# Varying a nanobody against PilZ

An aspartate, set in a strand just after two consecutive glycines, is the landmark of this site on the pilus assembly protein PilZ from Myxococcia. The binder is a 121-residue nanobody, numbered sequentially along its chain rather than by an antibody scheme. Nothing here has been measured: the structures and all effects on binding are computed.

Target sequence: MGDRRDSPRIPLALLVRYPEVGGSFEERGGDVGLGGVYFEERFEPQGAGVELRFKLPTLQEEVRCLGEILRVSDEGEGVFGVHARFEELPSETERALARFIDDNELSRS

Starting nanobody: DVQLQESGGGSVQAGGSLTLSCTASGLLSFSTPLGWYRQAPGKERELIATITGGGRTLYKDSVQGRFIITRDNTGDNTKSTVTLQMNRLKPEDTAVYYCNTLFGYDDDDTWGQGTRVTVSS

Computed backbone of the complex, before any changes:
Amino acid sequence: MGDRRDSPRIPLALLVRYPEVGGSFEERGGDVGLGGVYFEERFEPQGAGVELRFKLPTLQEEVRCLGEILRVSDEGEGVFGVHARFEELPSETERALARFIDDNELSRS
Amino acid sequence: DVQLQESGGGSVQAGGSLTLSCTASGLLSFSTPLGWYRQAPGKERELIATITGGGRTLYKDSVQGRFIITRDNTGDNTKSTVTLQMNRLKPEDTAVYYCNTLFGYDDDDTWGQGTRVTVSS
């Protein structure tokens, strides 16, 4: 119950695209942790999946992966917070993400 | 192009407070995160606090509970004012403070001159 509520997160911009809509990737602000991402939208996503692209300073190549949308929070003023978990990351990517978080970790207040 | 300008630095005794301000224009999206970084003498620049367009905040452990980041996005998605209220300042908070956008696909690595904060014991 009383474990750390705020897993370490690193703020960054993400490119997102929804499989059911298609189209271009759109840049969204958010943050990343070991298990997933948070990003903000002006609408409630309709499907359960999201395509993600982001760059880490600890990895030369862009991360490209799928996320499962676990919940959408109403942040007010027409903003929705999208909470997604990574469906699968290669081990090299997971290590690069862990190093990035260790170097720059921030927490929700 | 993103334009960033910091202000509000100065000298203060340990335990004191300062408020830093940053004006940002040319932002890429409504949710573009803005952050405060600092660089102490002889150290690498470090990210210490961030805020999204929607108001979600994150803090480095060393400043959590003492620093408060806020953001005002009135009227225009391309302009914002971000404030860092620094309370209970310590000598180790001595640094040049910078604001910037966060890691993204069109980062320009463009930094302002920053604003210097000196905390004496």

At the outset, the nanobody's CDR1 lies near the target's Gly29 and Glu40. CDR2 reaches from Glu40 across Asp31 and Pro11 to the target's C-terminal tail, and CDR3 runs past its Ala13 toward Lys55. Each mutant is compared with the template, the best design up to that point.

## Threonine 52 to serine

Changing threonine 52 to serine in CDR2 makes predicted binding weaker. Serine keeps the hydrogen bond to the target's Glu40 but no longer packs against that residue. Threonine's methyl group probably adds a snug fit that the hydroxyl alone cannot supply.

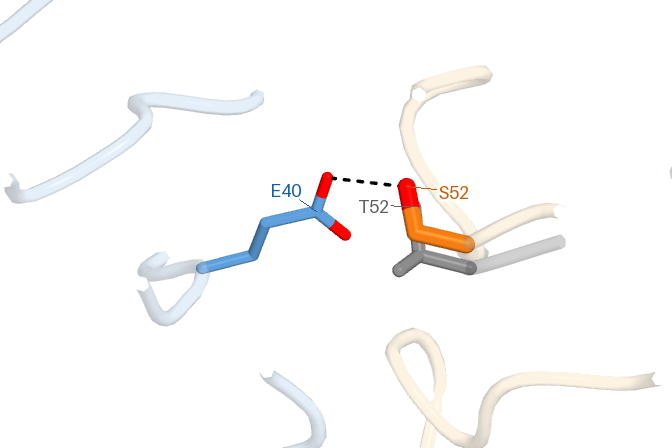
Threonine 52 to serine beside the target's Glu40, with the old side chain gray, the new one orange and target residues blue. Each close-up shows one of several predicted models, with close polar atoms joined by dashes; the text goes by what most predictions agree on, which may be fewer bonds.

## Arginine 56 to tyrosine

With arginine 56 to tyrosine, also in CDR2, predicted binding is far weaker. The arginine forms a salt bridge with the target's Asp31 and rests against its Tyr38 and Arg108, despite the positive charges of Arg9 and Arg108 nearby. Losing the bridge is a plausible cause, but the mutant has no reliable pose from which to read new contacts.

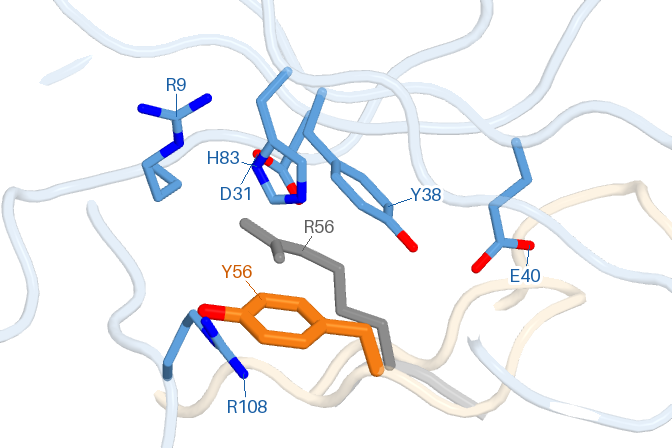
Arginine 56 to tyrosine, laid onto the template's pose, with the target's Arg9, Asp31, Tyr38 and Arg108.

## Tyrosine 105 to glycine

In CDR3, tyrosine 105 to glycine gives weaker predicted binding. The tyrosine contacts the target's Leu15, Arg53, Phe54, Lys55 and Glu62, hydrogen bonding to Glu62 and the Phe54 backbone. Glycine has no side chain to do this and may also loosen the loop, though the mutant's placement is too uncertain to tell.

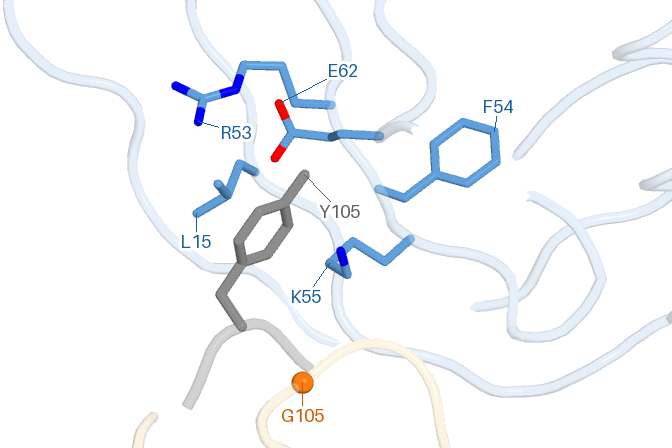
Tyrosine 105 to glycine, shown with the target's Leu15, Arg53, Phe54, Lys55 and Glu62.

## Phenylalanine 30 to tryptophan

Predicted binding is stronger with phenylalanine 30 to tryptophan in CDR1, and this mutant becomes the template. Both rings lie against the target's Glu40, Glu41, Arg42 and Val79, so the larger indole may simply cover the same surface better. CDR3 also shifts, with the binder's Phe103 gaining the target's Lys55 but losing a backbone hydrogen bond to Ala13, which leaves the source of the gain uncertain.

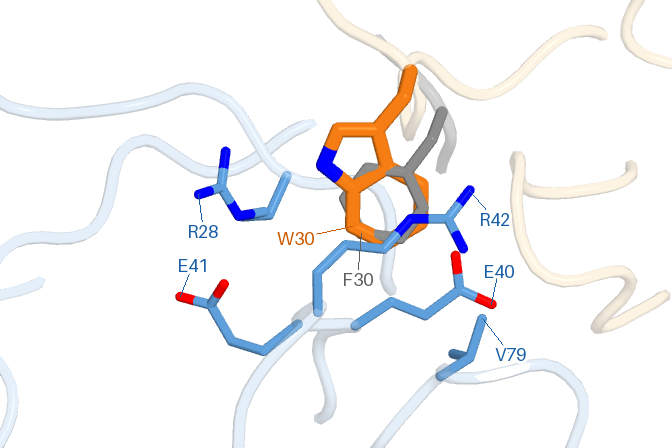
Phenylalanine 30 to tryptophan among the target's Glu40, Glu41, Arg42 and Val79.

## Tyrosine 105 to lysine

Tyrosine 105 to lysine leaves predicted binding weaker. The ring's packing and its hydrogen bond to the target's Glu62 disappear, and the lysine only grazes the target's Glu27 and Lys55. Together with the glycine mutant, this suggests that a broad ring with a polar tip suits this pose of the loop.

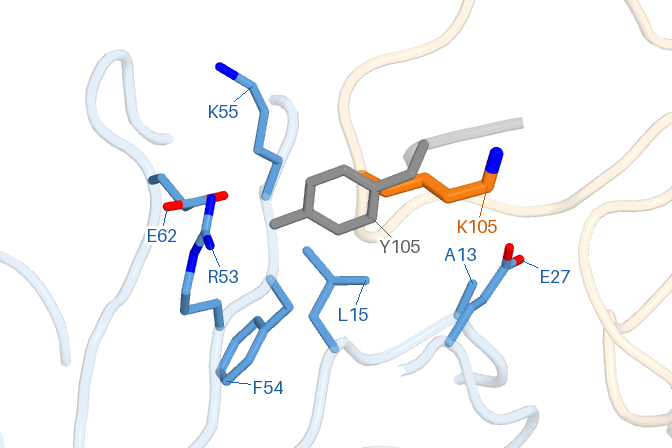
Tyrosine 105 to lysine near the target's Leu15, Glu27, Phe54, Lys55 and Glu62.

## Glycine 104 to tyrosine, aspartate 106 to tyrosine

Two CDR3 replacements, glycine 104 to tyrosine and aspartate 106 to tyrosine, together yield stronger predicted binding, and both are carried forward. Where glycine hardly reached the target's Lys55, Tyr104 lies against its Leu12, Lys55, Leu56 and Pro57, taking over the last three from the binder's Phe103. The binder's Tyr106 finds no lasting partner, but it removes a negative charge near the target's Glu27. Either the packing or the relief of repulsion could be responsible.

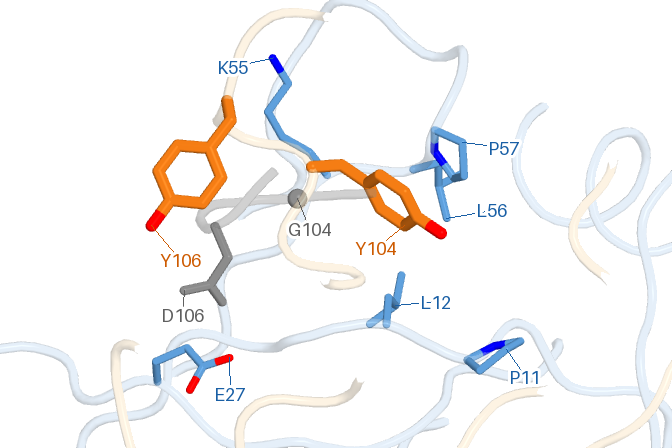
Glycine 104 to tyrosine and aspartate 106 to tyrosine, with the target's Leu12, Glu27, Lys55, Leu56 and Pro57.

## Proline 33 to isoleucine

Proline 33 to isoleucine in CDR1 makes predicted binding stronger, and the template takes it up. Proline touches the target's Leu12, Ala13 and Gly29, while isoleucine trades Ala13 for Gly30. Glycines leave a strand's backbone exposed, and a branched hydrophobic side chain probably covers that flat spot well. The gain comes even though the binder's Ser29 loses its hydrogen bonds to the target's Glu27.

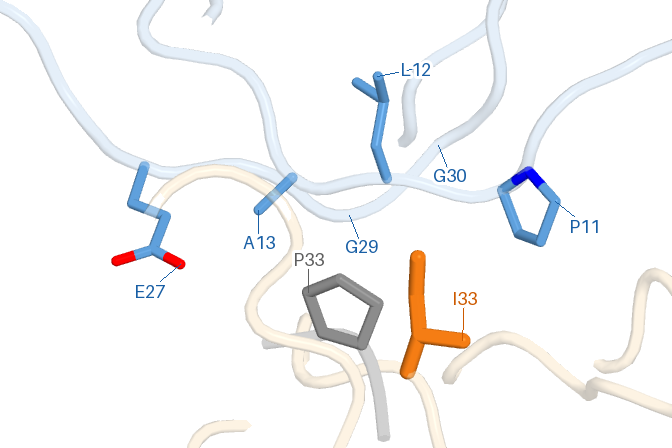
Proline 33 to isoleucine over the target's Leu12, Ala13, Gly29 and Gly30.

## Tryptophan 30 to arginine, tyrosine 59 to glutamine

Combining tryptophan 30 to arginine with tyrosine 59 to glutamine makes predicted binding much weaker. The tryptophan lies against the target's Arg28, Glu40, Glu41 and Arg42, whereas the arginine holds no steady contact, even with glutamates close by. In CDR2, Gln59 preserves tyrosine's backbone hydrogen bond to the target's Ser107 and its contact with Ser109. The lost ring at position 30 is the likelier cause, though the replacements are not tested separately.

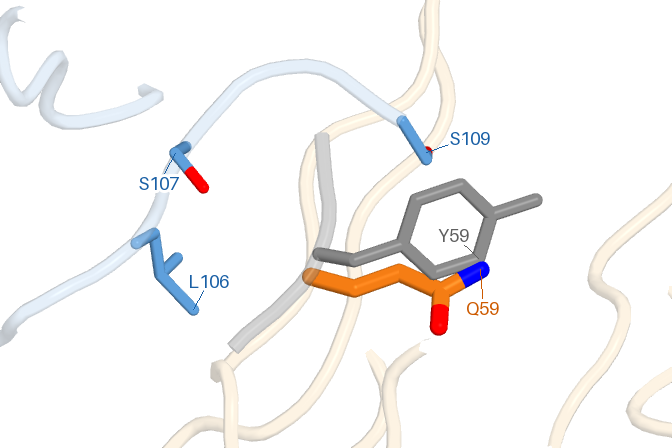
Tyrosine 59 to glutamine alongside the target's Leu106, Ser107 and Ser109.

## Leucine 58 to serine, tyrosine 104 to valine

Predicted binding is weaker for leucine 58 to serine paired with tyrosine 104 to valine. In CDR2, the leucine nestles among the target's Arg9, Pro11, Asp31, Leu106, Ser107 and Arg108, while serine only brushes Pro11. The binder's Tyr104 just skims the target's Ala13 and Lys55 in this template; valine meets Ala13, Leu14, Leu15 and Glu27, adding a backbone hydrogen bond to the last. These new contacts may be too little to offset the space left by the leucine.

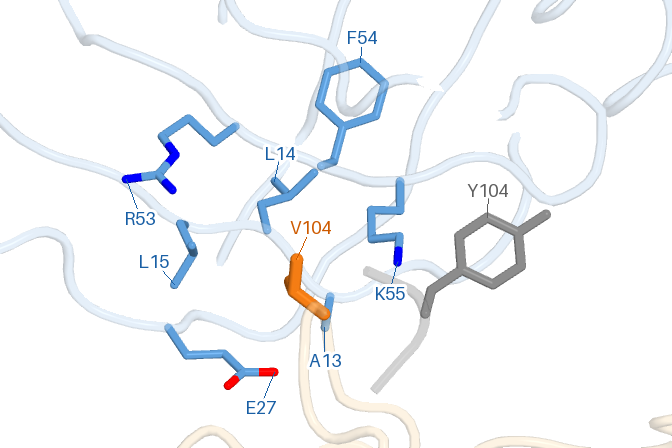
Tyrosine 104 to valine, with the old binder laid onto the new pose, near the target's Ala13, Leu14, Leu15 and Glu27.

## Arginine 56 to glycine, tyrosine 104 to phenylalanine

The mutant carrying arginine 56 to glycine and tyrosine 104 to phenylalanine has weaker predicted binding. Glycine gives up the salt bridge to the target's Asp31 and retains only a glancing contact with Glu40. The binder's Phe104 engages more than tyrosine does, reaching the target's Leu15, Glu27, Arg53, Phe54 and Lys55, with a backbone hydrogen bond to Glu27. It may cushion the loss of the arginine, but the pair cannot establish that.

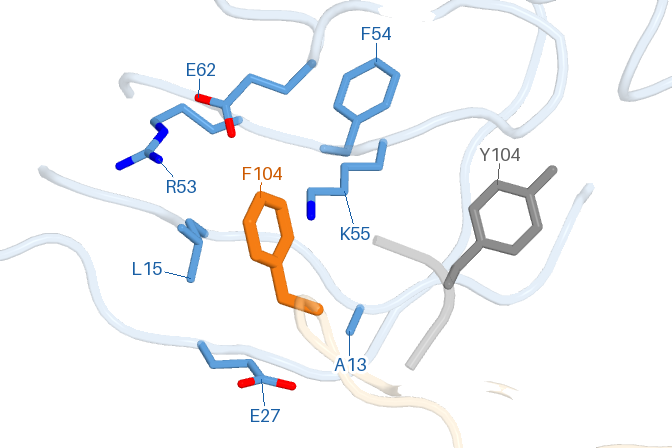
Tyrosine 104 to phenylalanine, with the old binder laid onto the new pose, near the target's Leu15, Glu27, Arg53, Phe54 and Lys55.

## Threonine 52 to asparagine, leucine 58 to alanine

Threonine 52 to asparagine with leucine 58 to alanine produces far weaker predicted binding. Asparagine still touches the target's Glu40 but makes no hydrogen bond to it, and of the leucine's partners alanine keeps only the target's Arg108. Both losses could contribute, and new hydrogen bonds from the binder's Thr57 to the target's Ser109 do not compensate.

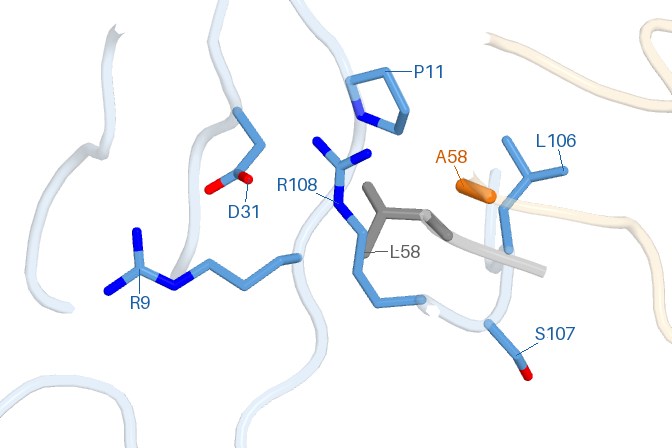
Leucine 58 to alanine amid the target's Arg9, Pro11, Asp31, Leu106, Ser107 and Arg108.

## Arginine 56 to aspartate

Reversing a charge, arginine 56 to aspartate leaves predicted binding much weaker. Only the contact with the target's Tyr38 survives. An acid might seem suited to the target's Arg9 and Arg108, but it pairs with neither, and the bridge to Asp31 is gone. That specific pairing appears to matter more than the surrounding positive charge.

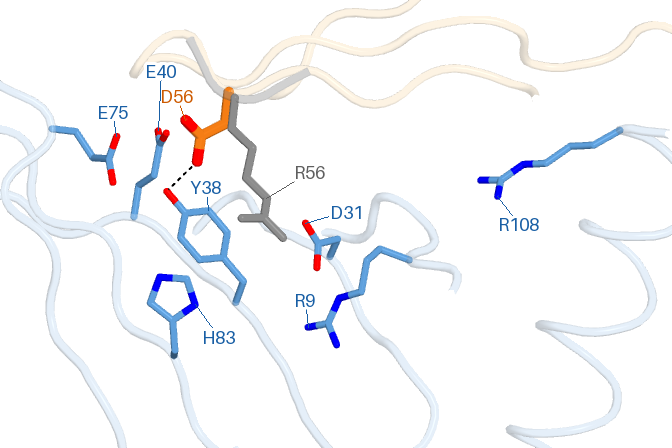
Arginine 56 to aspartate, shown with the target's Arg9, Asp31, Tyr38 and Arg108.

## Threonine 50 to methionine, leucine 102 to tryptophan

Predicted binding becomes far weaker with threonine 50 to methionine in CDR2 and leucine 102 to tryptophan in CDR3. Both positions touch the target's Pro11 before and after, and methionine extends to its Asp31 and Leu106. Meanwhile the binder's Leu58 loses Pro11, and its Ile33 slips from the target's Gly30 toward Pro11. Crowding around the proline is a reasonable inference, though neither replacement can be singled out.

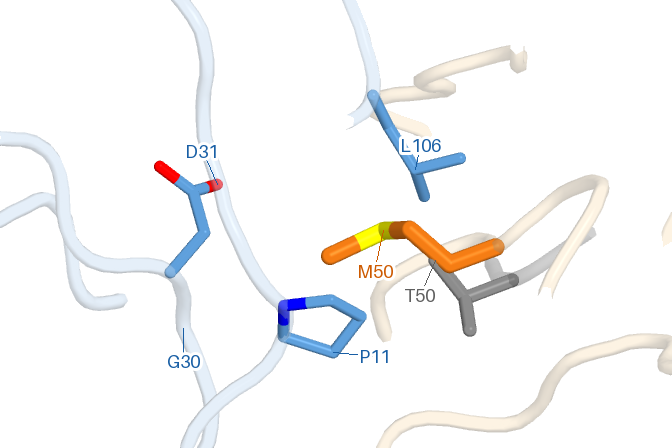
Threonine 50 to methionine beside the target's Pro11, Gly30, Asp31 and Leu106.

## Threonine 52 to aspartate

Threonine 52 to aspartate results in much weaker predicted binding. The hydroxyl that bonded to the target's Glu40 gives way to a carboxylate pressed against that same acid. Repulsion probably compounds the lost bond, outweighing a new backbone hydrogen bond from the binder's Gly53 to Glu40.

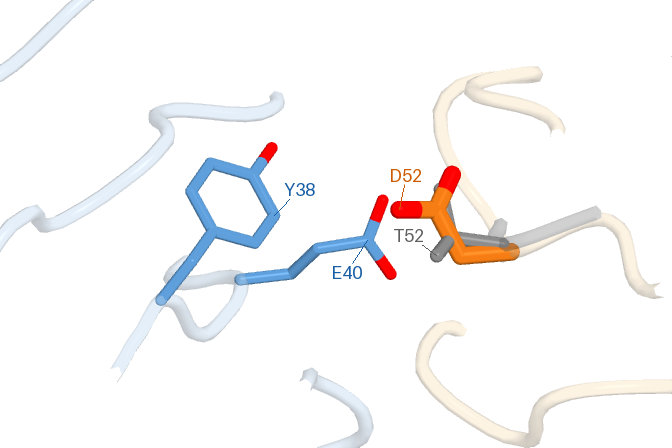
Threonine 52 to aspartate next to the target's Tyr38 and Glu40.

## Arginine 56 to phenylalanine

For arginine 56 to phenylalanine, predicted binding is far weaker. The ring keeps the contacts with the target's Tyr38 and Arg108 and removes the like-charge pairs, but it cannot bridge to Asp31. With the packing partners preserved, this is the clearest sign that the salt bridge is what counts.

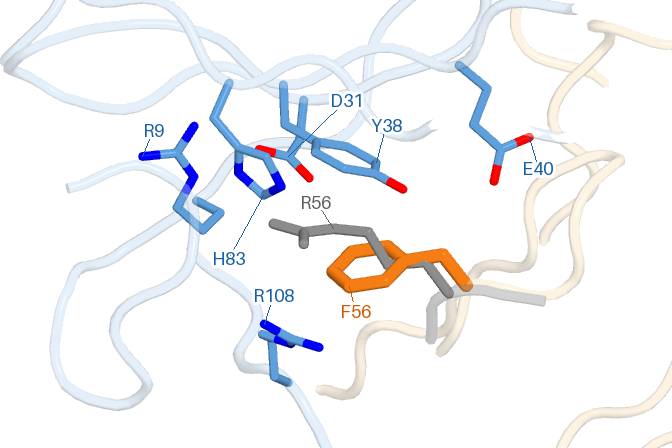
Arginine 56 to phenylalanine among the target's Arg9, Asp31, Tyr38 and Arg108.

## Tyrosine 104 to histidine

With tyrosine 104 to histidine, predicted binding is much weaker. The tyrosine's light touch on the target's Ala13 and Lys55 is exchanged for a contact with Leu12 and a hydrogen bond to the Pro11 backbone. On paper that is a richer set of contacts, so they do not explain the result.

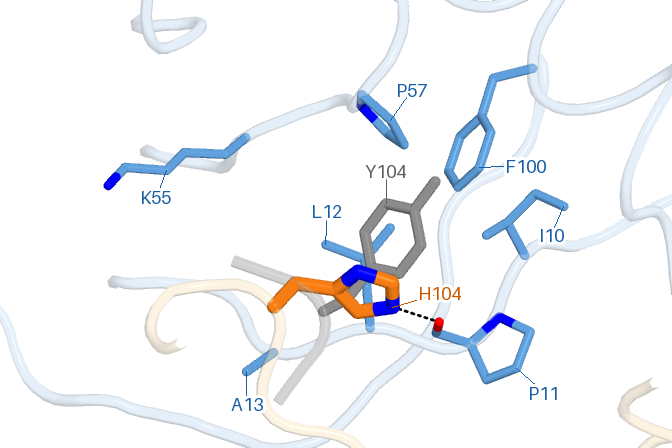
Tyrosine 104 to histidine near the target's Pro11, Leu12, Ala13 and Lys55.

## Serine 31 to asparagine

Serine 31 to asparagine in CDR1 leaves predicted binding about the same, and the template keeps its serine. Both residues touch the target's Arg28 and pair backbone to backbone with its Gly29. Asparagine adds a hydrogen bond to the target's Glu27 backbone without evident benefit, suggesting that the main chain does the work here.

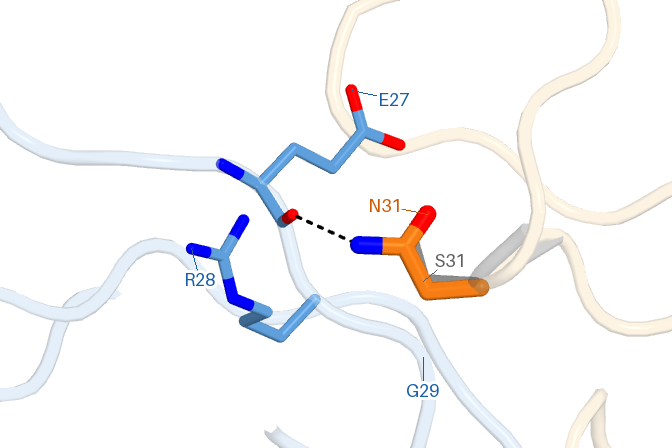
Serine 31 to asparagine along the target's Glu27, Arg28 and Gly29.

## The resulting nanobody

The best design carries phenylalanine 30 to tryptophan, proline 33 to isoleucine, glycine 104 to tyrosine and aspartate 106 to tyrosine. Its predicted binding is far stronger than that of the starting nanobody, and its interface is modelled with confidence.

Final nanobody: DVQLQESGGGSVQAGGSLTLSCTASGLLSWSTILGWYRQAPGKERELIATITGGGRTLYKDSVQGRFIITRDNTGDNTKSTVTLQMNRLKPEDTAVYYCNTLFYYYDDDTWGQGTRVTVSS

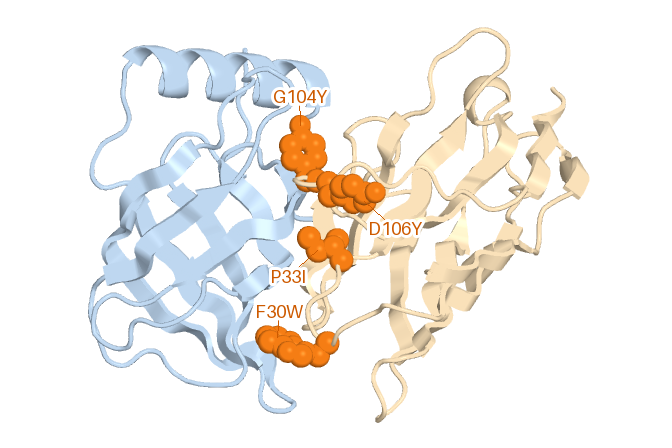
The whole final complex, with the target pale blue, the binder pale orange and the side chains that differ from the start as orange spheres.

## What PilZ wants from a binder

The predictions favor an interface carried by CDR2 and CDR1. In CDR2, they favor arginine at 56 to pair with the target's Asp31, and threonine at 52 to bond to and fit against its Glu40. Leucine at 58 appears to fill the space between the target's Pro11 and tail, although it is only ever replaced alongside another residue. In CDR1, they favor a large aromatic at 30 against the target's Glu40 to Arg42, and isoleucine at 33 over its glycine pair. Position 31 accepts serine or asparagine.

CDR3 is harder to read. The favored design has tyrosines at 104, 105 and 106, yet only Leu102 from this loop holds a firm contact in the final model, against the target's Pro11.

The predictions argue against acids at binder positions 52 and 56, aromatics at 56, histidine at 104, and glycine or lysine at 105. More tentatively, they disfavor arginine at 30, small residues at 58, and enlarging 50 and 102 together. Added contacts elsewhere do not make up for losing the pairings with the target's Asp31 and Glu40.